Interviewer: What surface of the target does this binder cover?

Designer: It covers a largely hydrophobic helical stretch of riboflavin synthase from Chlamydia trachomatis serovar D, along with a neighbouring loop and strand. The binder is an 89-residue minibinder that meets this surface mainly with its first and third helices. All structures and binding outcomes here are computed predictions, not measurements.

Interviewer: The target's sequence is: MFSGIIQEVARVDLIHHLRDSMEIGVFARKLIDVVPGSSFSVDGICLTLVKRQYELLFFDVTEETMAWTTIKDYTVGTMVNLERSVRLGDEIGGHFVSGHVCGIGTIIAIEKSYMFFKAPANLVPYILEKGFIAIDGISLTIARVKGDIFSVSLIPETRARTSLGYKQVGAHVNMEPDMMTKMQVDTIMRFHAEKEISK

The starting binder is: PSKQEKYLIKMLESQIKFLEEVLKYADDSEETKGLKKYARKKIKIVKEMLKQAKNGEKMNAYDVFQYLKSMAKRINKYIKETFEILRKR

A model of the two together, with the target as the first chain:
């Protein structure tokens, strides 16, 4: 469980491709005193720390994770958002973020303090004005929605302190809808579908 | 109000709207009676929680989140069971 408040933007220093998985090494300067077995959000992807060698944090990435996230496109030098899992008593500065990326979206425009995204079709029902979304693990409030396009308001601090400051129009991002919204919408959609079947 | 307090209020407001939507789409059949009774009871509880949050009473955001999540899961279960009964005739 994460809060969607990024603690560090870190560089991918190592990528080792295996048959059905991938190992990545991430150079992190601020996240010290971390132990193997703990959970991290890496661009919103919940990964388990396998080992640490000085500032280099190693994670194993499954085939499924590669299929559903931008991590398959990482190269050495890719900048990623890091957040350690929330601890008992931590204040939630964003919203509750699971680290289960549900799809990949695209940045389609950047206009002053607004960033515009195209969402994949499977996420569109969960993208509601004034709701929450996690973009590359960043807790953001949805401003406007029109079809599969939505905007967020980005303060300069968010661009300066996250990987979004490195991304341009056309870049891909990991998207996780708000867990409460998804659960609520899925329940109502099930209700409608079950009623149609029972007619 | 803090960011966490604003998030807490948003969660509670969203849940009330969800429960009202459930009641709107539930018919007046015997099979949905349990679902409707549960949803009406929970709306009252969540409205009181919202009043407390707006009055500045301290509430643990994680505990509220887990409570609302379990409520939504229970409603999903009610819906599934209701339509299983209807299919058996």
């Amino acid at each position: 469980m994460f809060s969607g408040i990024i603690q560090e933007v870190a560089r991918v220093d190592l990528i080792h491709h295996l048959r059905d998985s991938m190992e990545i090494g991430v150079f992190a300067r601020k996240l010290i005193d971390v132990v193997p077995g703990s959970s991290f959000s890496v661009d919103g992807i919940c990964l388990t720390l396998v080992k640490r060698q000085y500032e280099l944090l190693f994670f194993d990435v499954t085939e499924e994770t590669m299929a559903w996230t931008t991590i398959k496109d990482y190269t050495v030098g890719t900048m990623v958002n890091l957040e350690r899992s929330v601890r008992l008593g931590d204040e939630i500065g964003g919203h509750f973020v699971s680290g289960h990326v549900c799809g990949i979206g695209t940045i389609i425009a950047i206009e002053k303090s607004y960033m515009f995204f195209k969402a994949p079709a499977n996420l569109v029902p969960y993208i509601l004005e004034k709701g929450f979304i996690a973009i590359d693990g960043i807790s953001l409030t949805i401003a406007r929605v029109k079809g599969d396009i939505f905007s967020v308001s980005l303060i300069p601090e968010t661009r300066a302190r996250t990987s979004l400051g490195y991304k341009q129009v056309g870049a891909h991002v990991n998207m996780e809808p708000d867990m409460m919204t998804k659960m609520q919408v899925d329940t109502i959609m099930r209700f409608h579908a079950e009623k149609e079947i029972s007619k | 109000p803090s960011k966490q307090e604003k998030y807490l209020i948003k969660m509670l407001e969203s849940q009330i709207k969800f429960l009202e939507e459930v009641l709107k789409y539930a018919d007046d059949s015997e099979e949905t009676k349990g679902l409707k009774k549960y949803a009406r009871k929970k709306i009252k509880i969540v409205k009181e929680m919202l009043k407390q949050a707006k009055n500045g009473e301290k509430m643990n955001a994680y505990d509220v989140f887990q409570y609302l999540k379990s409520m939504a899961k229970r409603i999903n279960k009610y819906i599934k069971e209701t339509f299983e009964i209807l299919r058996k005739r």

How do we tell their residues apart?

Designer: Here Met1 and every residue numbered 90 or above belong to the target, and the rest to the binder. Each step makes replacements in the incumbent, the best design so far, and is compared with it.

Interviewer: Characterise the outcome of valine in place of Tyr7, aspartate in place of Tyr25 and isoleucine in place of Leu68.

Designer: Predicted binding is probably impaired, so the start remains the incumbent. In the first helix, Tyr7 lies against the target's Ile92, His95, Phe96 and Phe132 and hydrogen-bonds to the Phe96 backbone; the small valine reaches only Phe132. Asp25 trades packing against His192 for a hydrogen bond, and Ile68 still meets Met180. Losing either ring could matter.

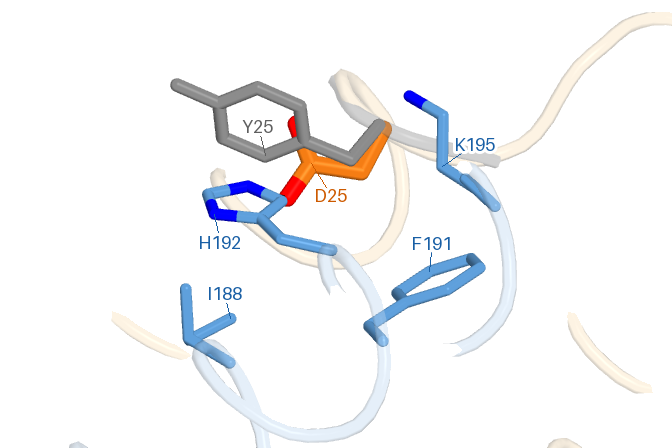
Aspartate in place of Tyr25 near Phe191, His192 and Lys195, with the old side chain gray, the new one orange and target residues blue. The close-ups each come from a single predicted structure, whose polar contacts are dashed; the discussion ignores those that don't recur across predictions.

Interviewer: Tell me whether asparagine in place of Gln4, with glutamate in place of Leu35, binds better or worse than the incumbent.

Designer: Far worse, by prediction. Asn4 keeps the hydrogen bond to the target's Ile92 backbone. Leu35, in the second helix, rests against Phe191, whereas glutamate finds no lasting partner. A charge plausibly suits that aromatic patch poorly, though neither replacement is tested alone.

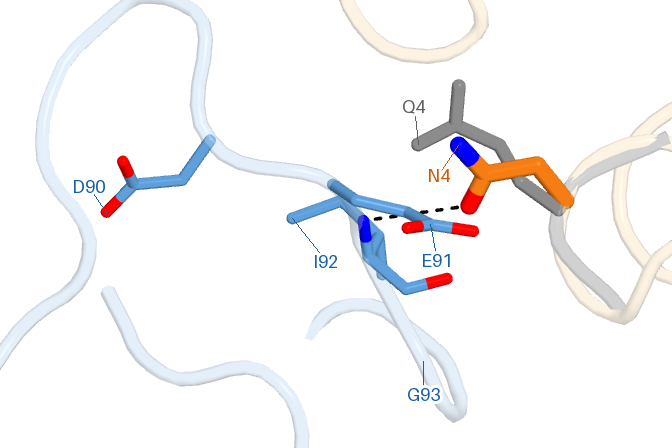
Asparagine in place of Gln4, beside the target's Glu91 and Ile92.

Interviewer: Do asparagine in place of Gln4, aspartate in place of Tyr25 and leucine in place of Ala26 reduce binding?

Designer: Yes, they are predicted to reduce it. Asp25 and the loop residue Leu26 both touch the target's Phe191, but Leu35 loses it, and Asn76 loses its hydrogen bond to Thr187. The combination may unsettle the packing around Phe191.

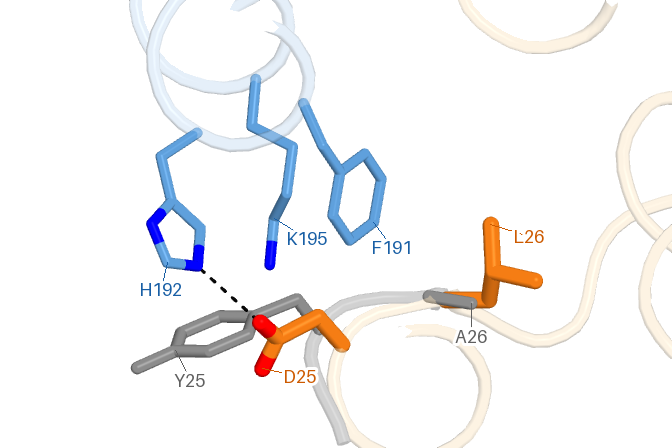
Aspartate in place of Tyr25 and leucine in place of Ala26, with the target's Phe191, His192 and Lys195.

Interviewer: What is the outcome of glycine in place of Ser14 and glutamine in place of Asn76?

Designer: Modelled binding is about unchanged, and neither is kept. Glycine gives up the serine's hydrogen bond to the target's Gln184. In the third helix, Gln76 loses the bond to Arg190 but keeps the one to Thr187 and adds packing there. These effects may be small, or they may cancel.

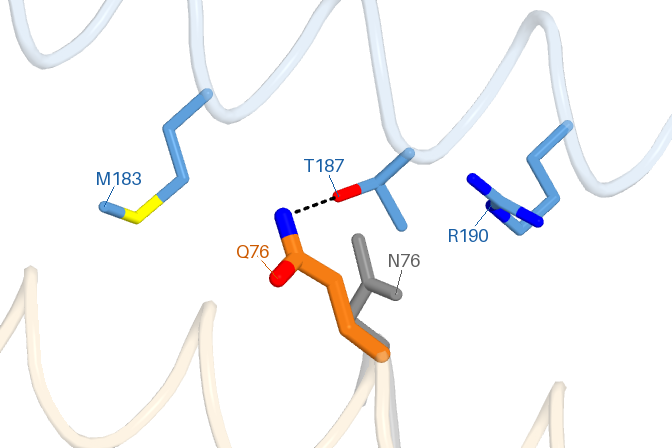
Glutamine in place of Asn76, with the target's Met183, Thr187 and Arg190.

Interviewer: Is binding better or worse with lysine in place of Gln4, histidine in place of Tyr7 and leucine in place of Val22?

Designer: Much worse, as computed. Lys4 forms a salt bridge with the target's Glu91 but drops the bond to the Ile92 backbone. His7 bonds to the Gly94 backbone and lets go of Ile92, His95 and Phe96. Leu22 gains packing against Ile188 and Phe191, while nearby binder residues lose contacts. A poorer hold on the target's loop is one possible cause.

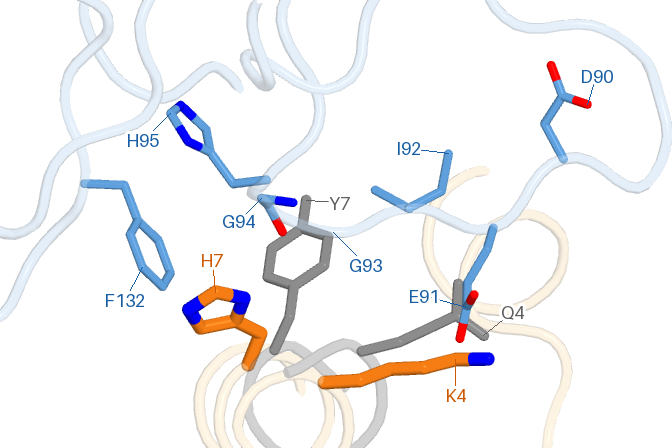
Histidine in place of Tyr7 and lysine in place of Gln4, with the target's Asp90 to His95 and Phe132.

Interviewer: Does tryptophan in place of Val22 reduce binding?

Designer: Yes, predicted binding falls sharply. This first-helix valine only grazes the target's Ile188 and Phe191. Tryptophan reaches Phe191, but Ala26 and Leu35 both lose that ring, and Ala72 loses Met183. The bulky indole seems to crowd out its neighbours.

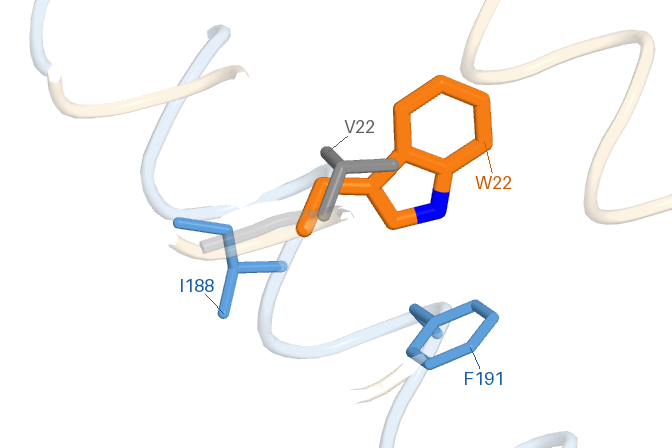
Tryptophan in place of Val22, with the target's Ile188 and Phe191.

Interviewer: Characterise the result of tryptophan in place of Glu21 and isoleucine in place of Leu68.

Designer: Slightly impaired binding is expected. Glu21 touches the target's Ile188, and tryptophan extends to Phe191 and His192 too. However, Tyr25 loses both of those, and Leu35 loses Phe191. Ile68 keeps Met180. The new ring appears mostly to take over surface that is already covered.

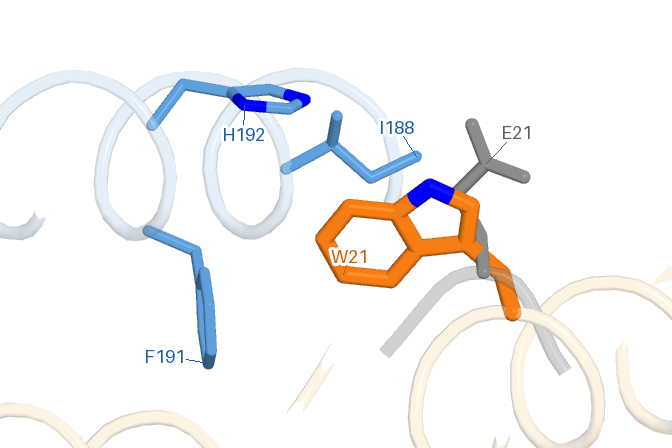
Tryptophan in place of Glu21, with the target's Ile188, Phe191 and His192.

Interviewer: Tell me whether isoleucine in place of Val22, with glutamine in place of Asn76, does better or worse.

Designer: Better, in the prediction, and both enter the incumbent. Isoleucine, one carbon larger than valine, settles against the target's Ile188 and Phe191 without displacing its neighbours. Gln76 again bonds to and lies against Thr187. Its earlier neutral showing hints that filling the gap at position 22 matters more, but isoleucine is not tested alone.

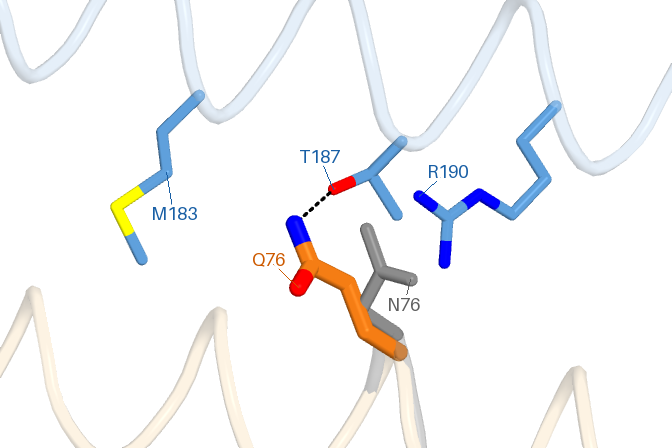
Glutamine in place of Asn76, near the target's Met183, Thr187 and Arg190.

Interviewer: Do glycine in place of Ser14, leucine in place of Ala39 and isoleucine in place of Leu86 reduce binding?

Designer: No, predicted binding holds, and the incumbent stays. The Ser14 bond to the target's Gln184 disappears again, suggesting it is dispensable. Position 39, in the second helix, has no stable target contact either way, and Ile86 merely brushes Ser198.

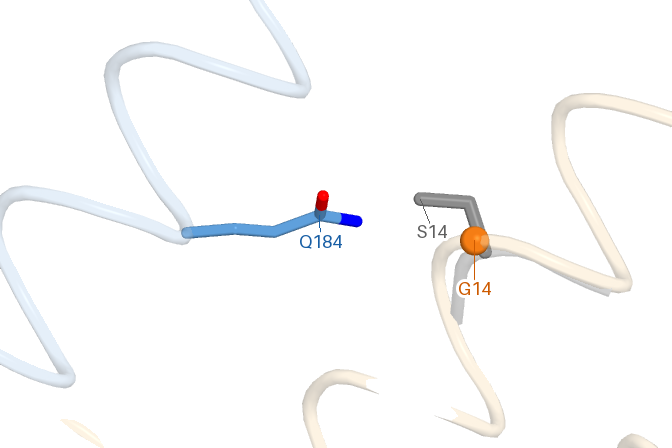
Glycine in place of Ser14, opposite the target's Gln184.

Interviewer: How does the binder fare with histidine in place of Tyr25, methionine in place of Lys69 and asparagine in place of Phe83?

Designer: Computed binding is about unchanged, so none is kept. His25 retains only the target's Phe191, while Met69 spreads across Met179, Met180 and Met183. Phe83 covers Phe191, Glu194, Lys195 and Ser198; asparagine instead touches His192 and Ala193 and bonds to the backbone of Arg190 and Ala193. Gains may offset losses.

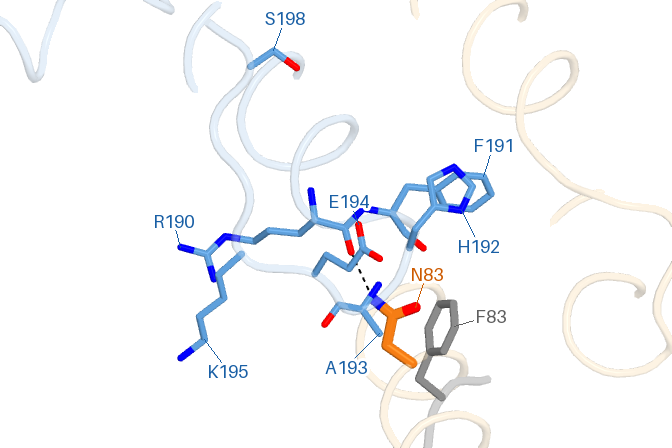
Asparagine in place of Phe83, with the target's Arg190 to Lys195 and Ser198.

Interviewer: Is alanine in place of Lys69 better or worse?

Designer: Neither; modelled binding looks about equal, and lysine stays. Alanine still touches the target's Met183, so the lysine's length and charge apparently add little.

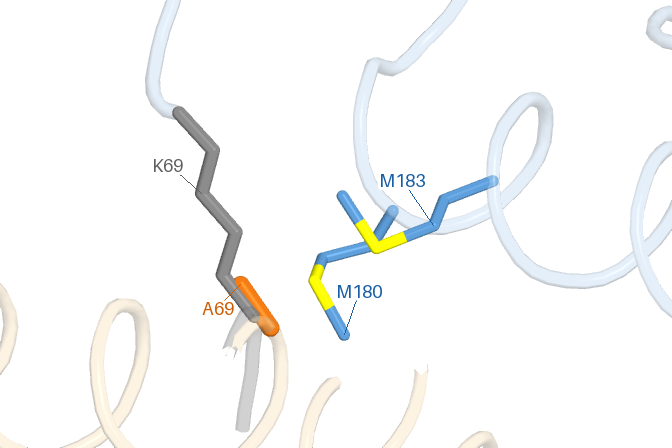
Alanine in place of Lys69, with the target's Met180 and Met183.

Interviewer: Does methionine in place of Tyr62, with tryptophan in place of Phe65, reduce binding?

Designer: No, binding is expected to hold, and the incumbent stands. Both third-helix residues keep the target's Phe96 and add Met1, and Trp65 still covers Met179 and Met180. This greasy patch seems to accept other large hydrophobic side chains without rewarding the extra contact.

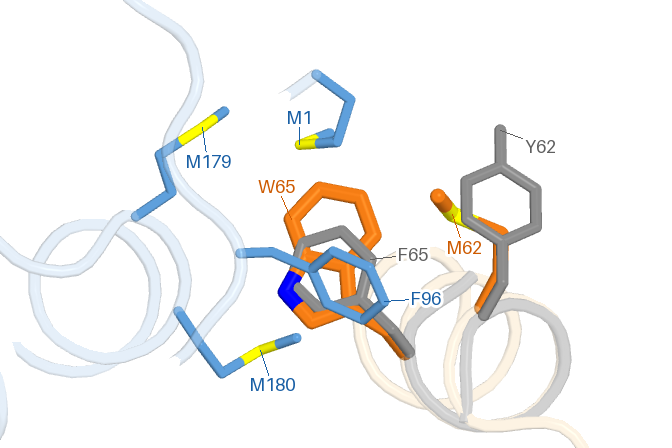
Tryptophan in place of Phe65 and methionine in place of Tyr62, with the target's Met1, Phe96, Met179 and Met180.

Interviewer: Characterise the outcome of serine in place of Phe65.

Designer: Predicted binding is severely impaired. Phenylalanine bridges the target's loop, at Phe96, and its helix, at Met179 and Met180. The small, polar serine keeps only Phe96, and Gln4 and Tyr7 also lose their contacts with Ile92. Since tryptophan is tolerated, hydrophobic bulk here probably helps seat the whole binder.

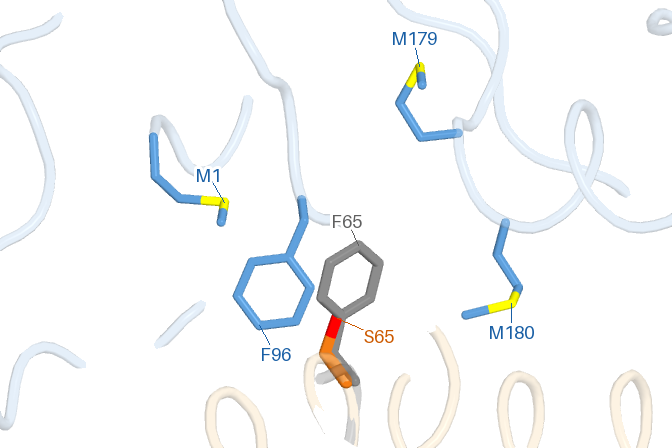
Serine in place of Phe65, with the target's Met1, Phe96, Met179 and Met180.

Interviewer: Tell me whether leucine in place of Tyr25 leaves binding better or worse.

Designer: Slightly better, as modelled, and it carries forward. Leucine keeps the packing against the target's Phe191 and His192 and the backbone hydrogen bond to Lys195, losing only the bond to His192. Nonpolar contact appears sufficient here, though the contacts don't explain the gain.

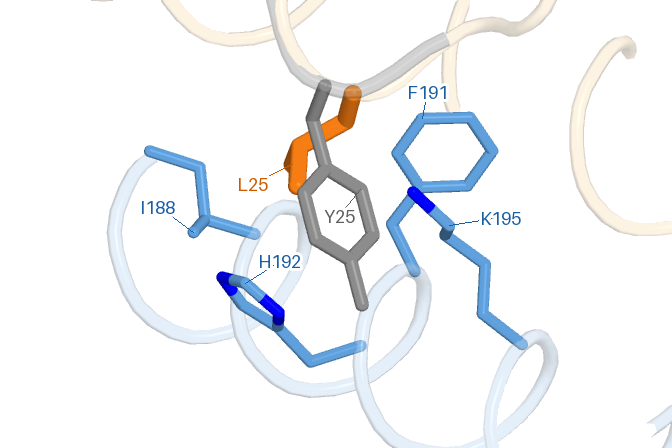
Leucine in place of Tyr25, with the target's Ile188, Phe191, His192 and Lys195.

Interviewer: Do alanine in place of Lys3, isoleucine in place of Leu8 and valine in place of Glu57 reduce binding?

Designer: No, they slightly increase predicted binding, and all join the incumbent. Ala3 touches the target's Gly93 just as lysine does. Position 8, in the first helix, and position 57, in a loop, have no persistent target contact before or after. The contacts offer no reason, and no single replacement can take credit.

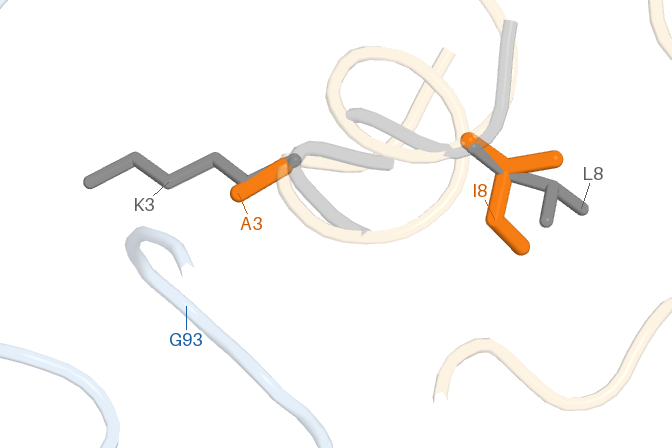
Alanine in place of Lys3 and isoleucine in place of Leu8, with the target's Gly93.

Interviewer: What comes of glutamate in place of Gln4 and isoleucine in place of Leu86?

Designer: Essentially unchanged binding is predicted, so neither is adopted. Glu4 leaves the target's Glu91, leans on Ile92 and adds a backbone-to-backbone hydrogen bond with it. Ile86 again just skims Ser198. The added bond brings no evident benefit.

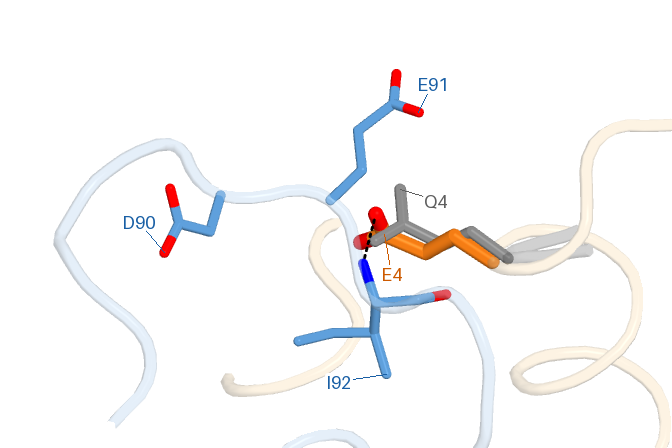
Glutamate in place of Gln4, with the target's Asp90, Glu91 and Ile92.

Interviewer: Is glutamate in place of Gln4, with glycine in place of Ser14, better or worse?

Designer: Neither; computed binding is about equal, and the incumbent remains. Glu4 sits close to the like charge of the target's Glu91 but holds the Ile92 backbone, which may matter more. Gly14 once more gives up the Gln184 bond at no apparent cost.

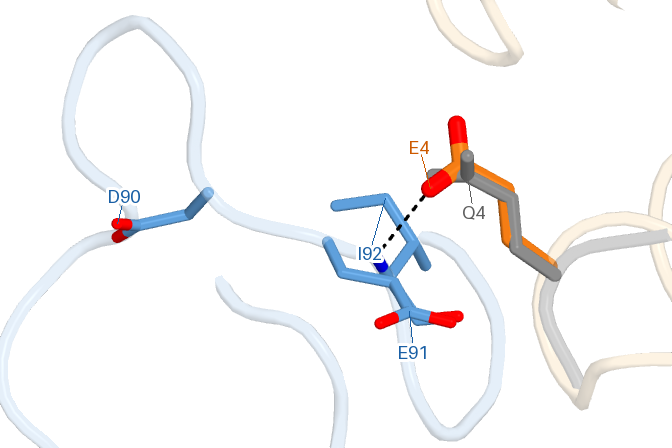
Glutamate in place of Gln4, beside the target's Asp90, Glu91 and Ile92.

Interviewer: Which design ranks best overall?

Designer: The one carrying Ala3, Ile8, Ile22, Leu25, Val57 and Gln76. It is predicted to bind far better than the start, with a confidently modelled interface. Its sequence is: PSAQEKYIIKMLESQIKFLEEILKLADDSEETKGLKKYARKKIKIVKEMLKQAKNGVKMNAYDVFQYLKSMAKRIQKYIKETFEILRKR

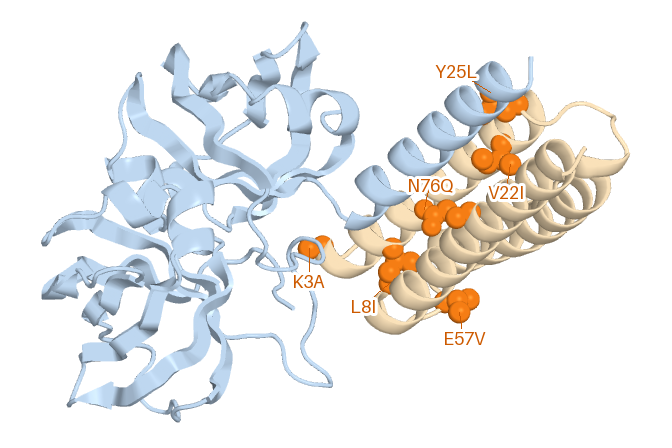
The whole final complex, with the target pale blue, the binder pale orange and side chains that differ from the start as orange spheres.

Interviewer: What does this target want from a binder?

Designer: The predictions favor well-fitted hydrophobic packing in two regions. Over the target's Phe96, Met179 and Met180, they favor a large aromatic at binder position 65. Beside it, they lean toward tyrosine at 7 and a residue at 4 that bonds to the Ile92 backbone, though that evidence comes from combined replacements.

Around the target's Ile188 and Phe191, they favor medium aliphatic side chains: isoleucine at 22 and leucine at 25 and 35. Between the regions, the best design has Gln76 bonding to Thr187 and Phe18 lying along the target's helix, although position 18 is never varied. Positions 14 and 69 look tolerant.

The predictions argue against a small polar residue at 65, tryptophan at 22 and, less certainly, acidic residues at 25 or 35. Near Phe191, they favor a side chain that fills the available space while leaving its neighbours' contacts intact.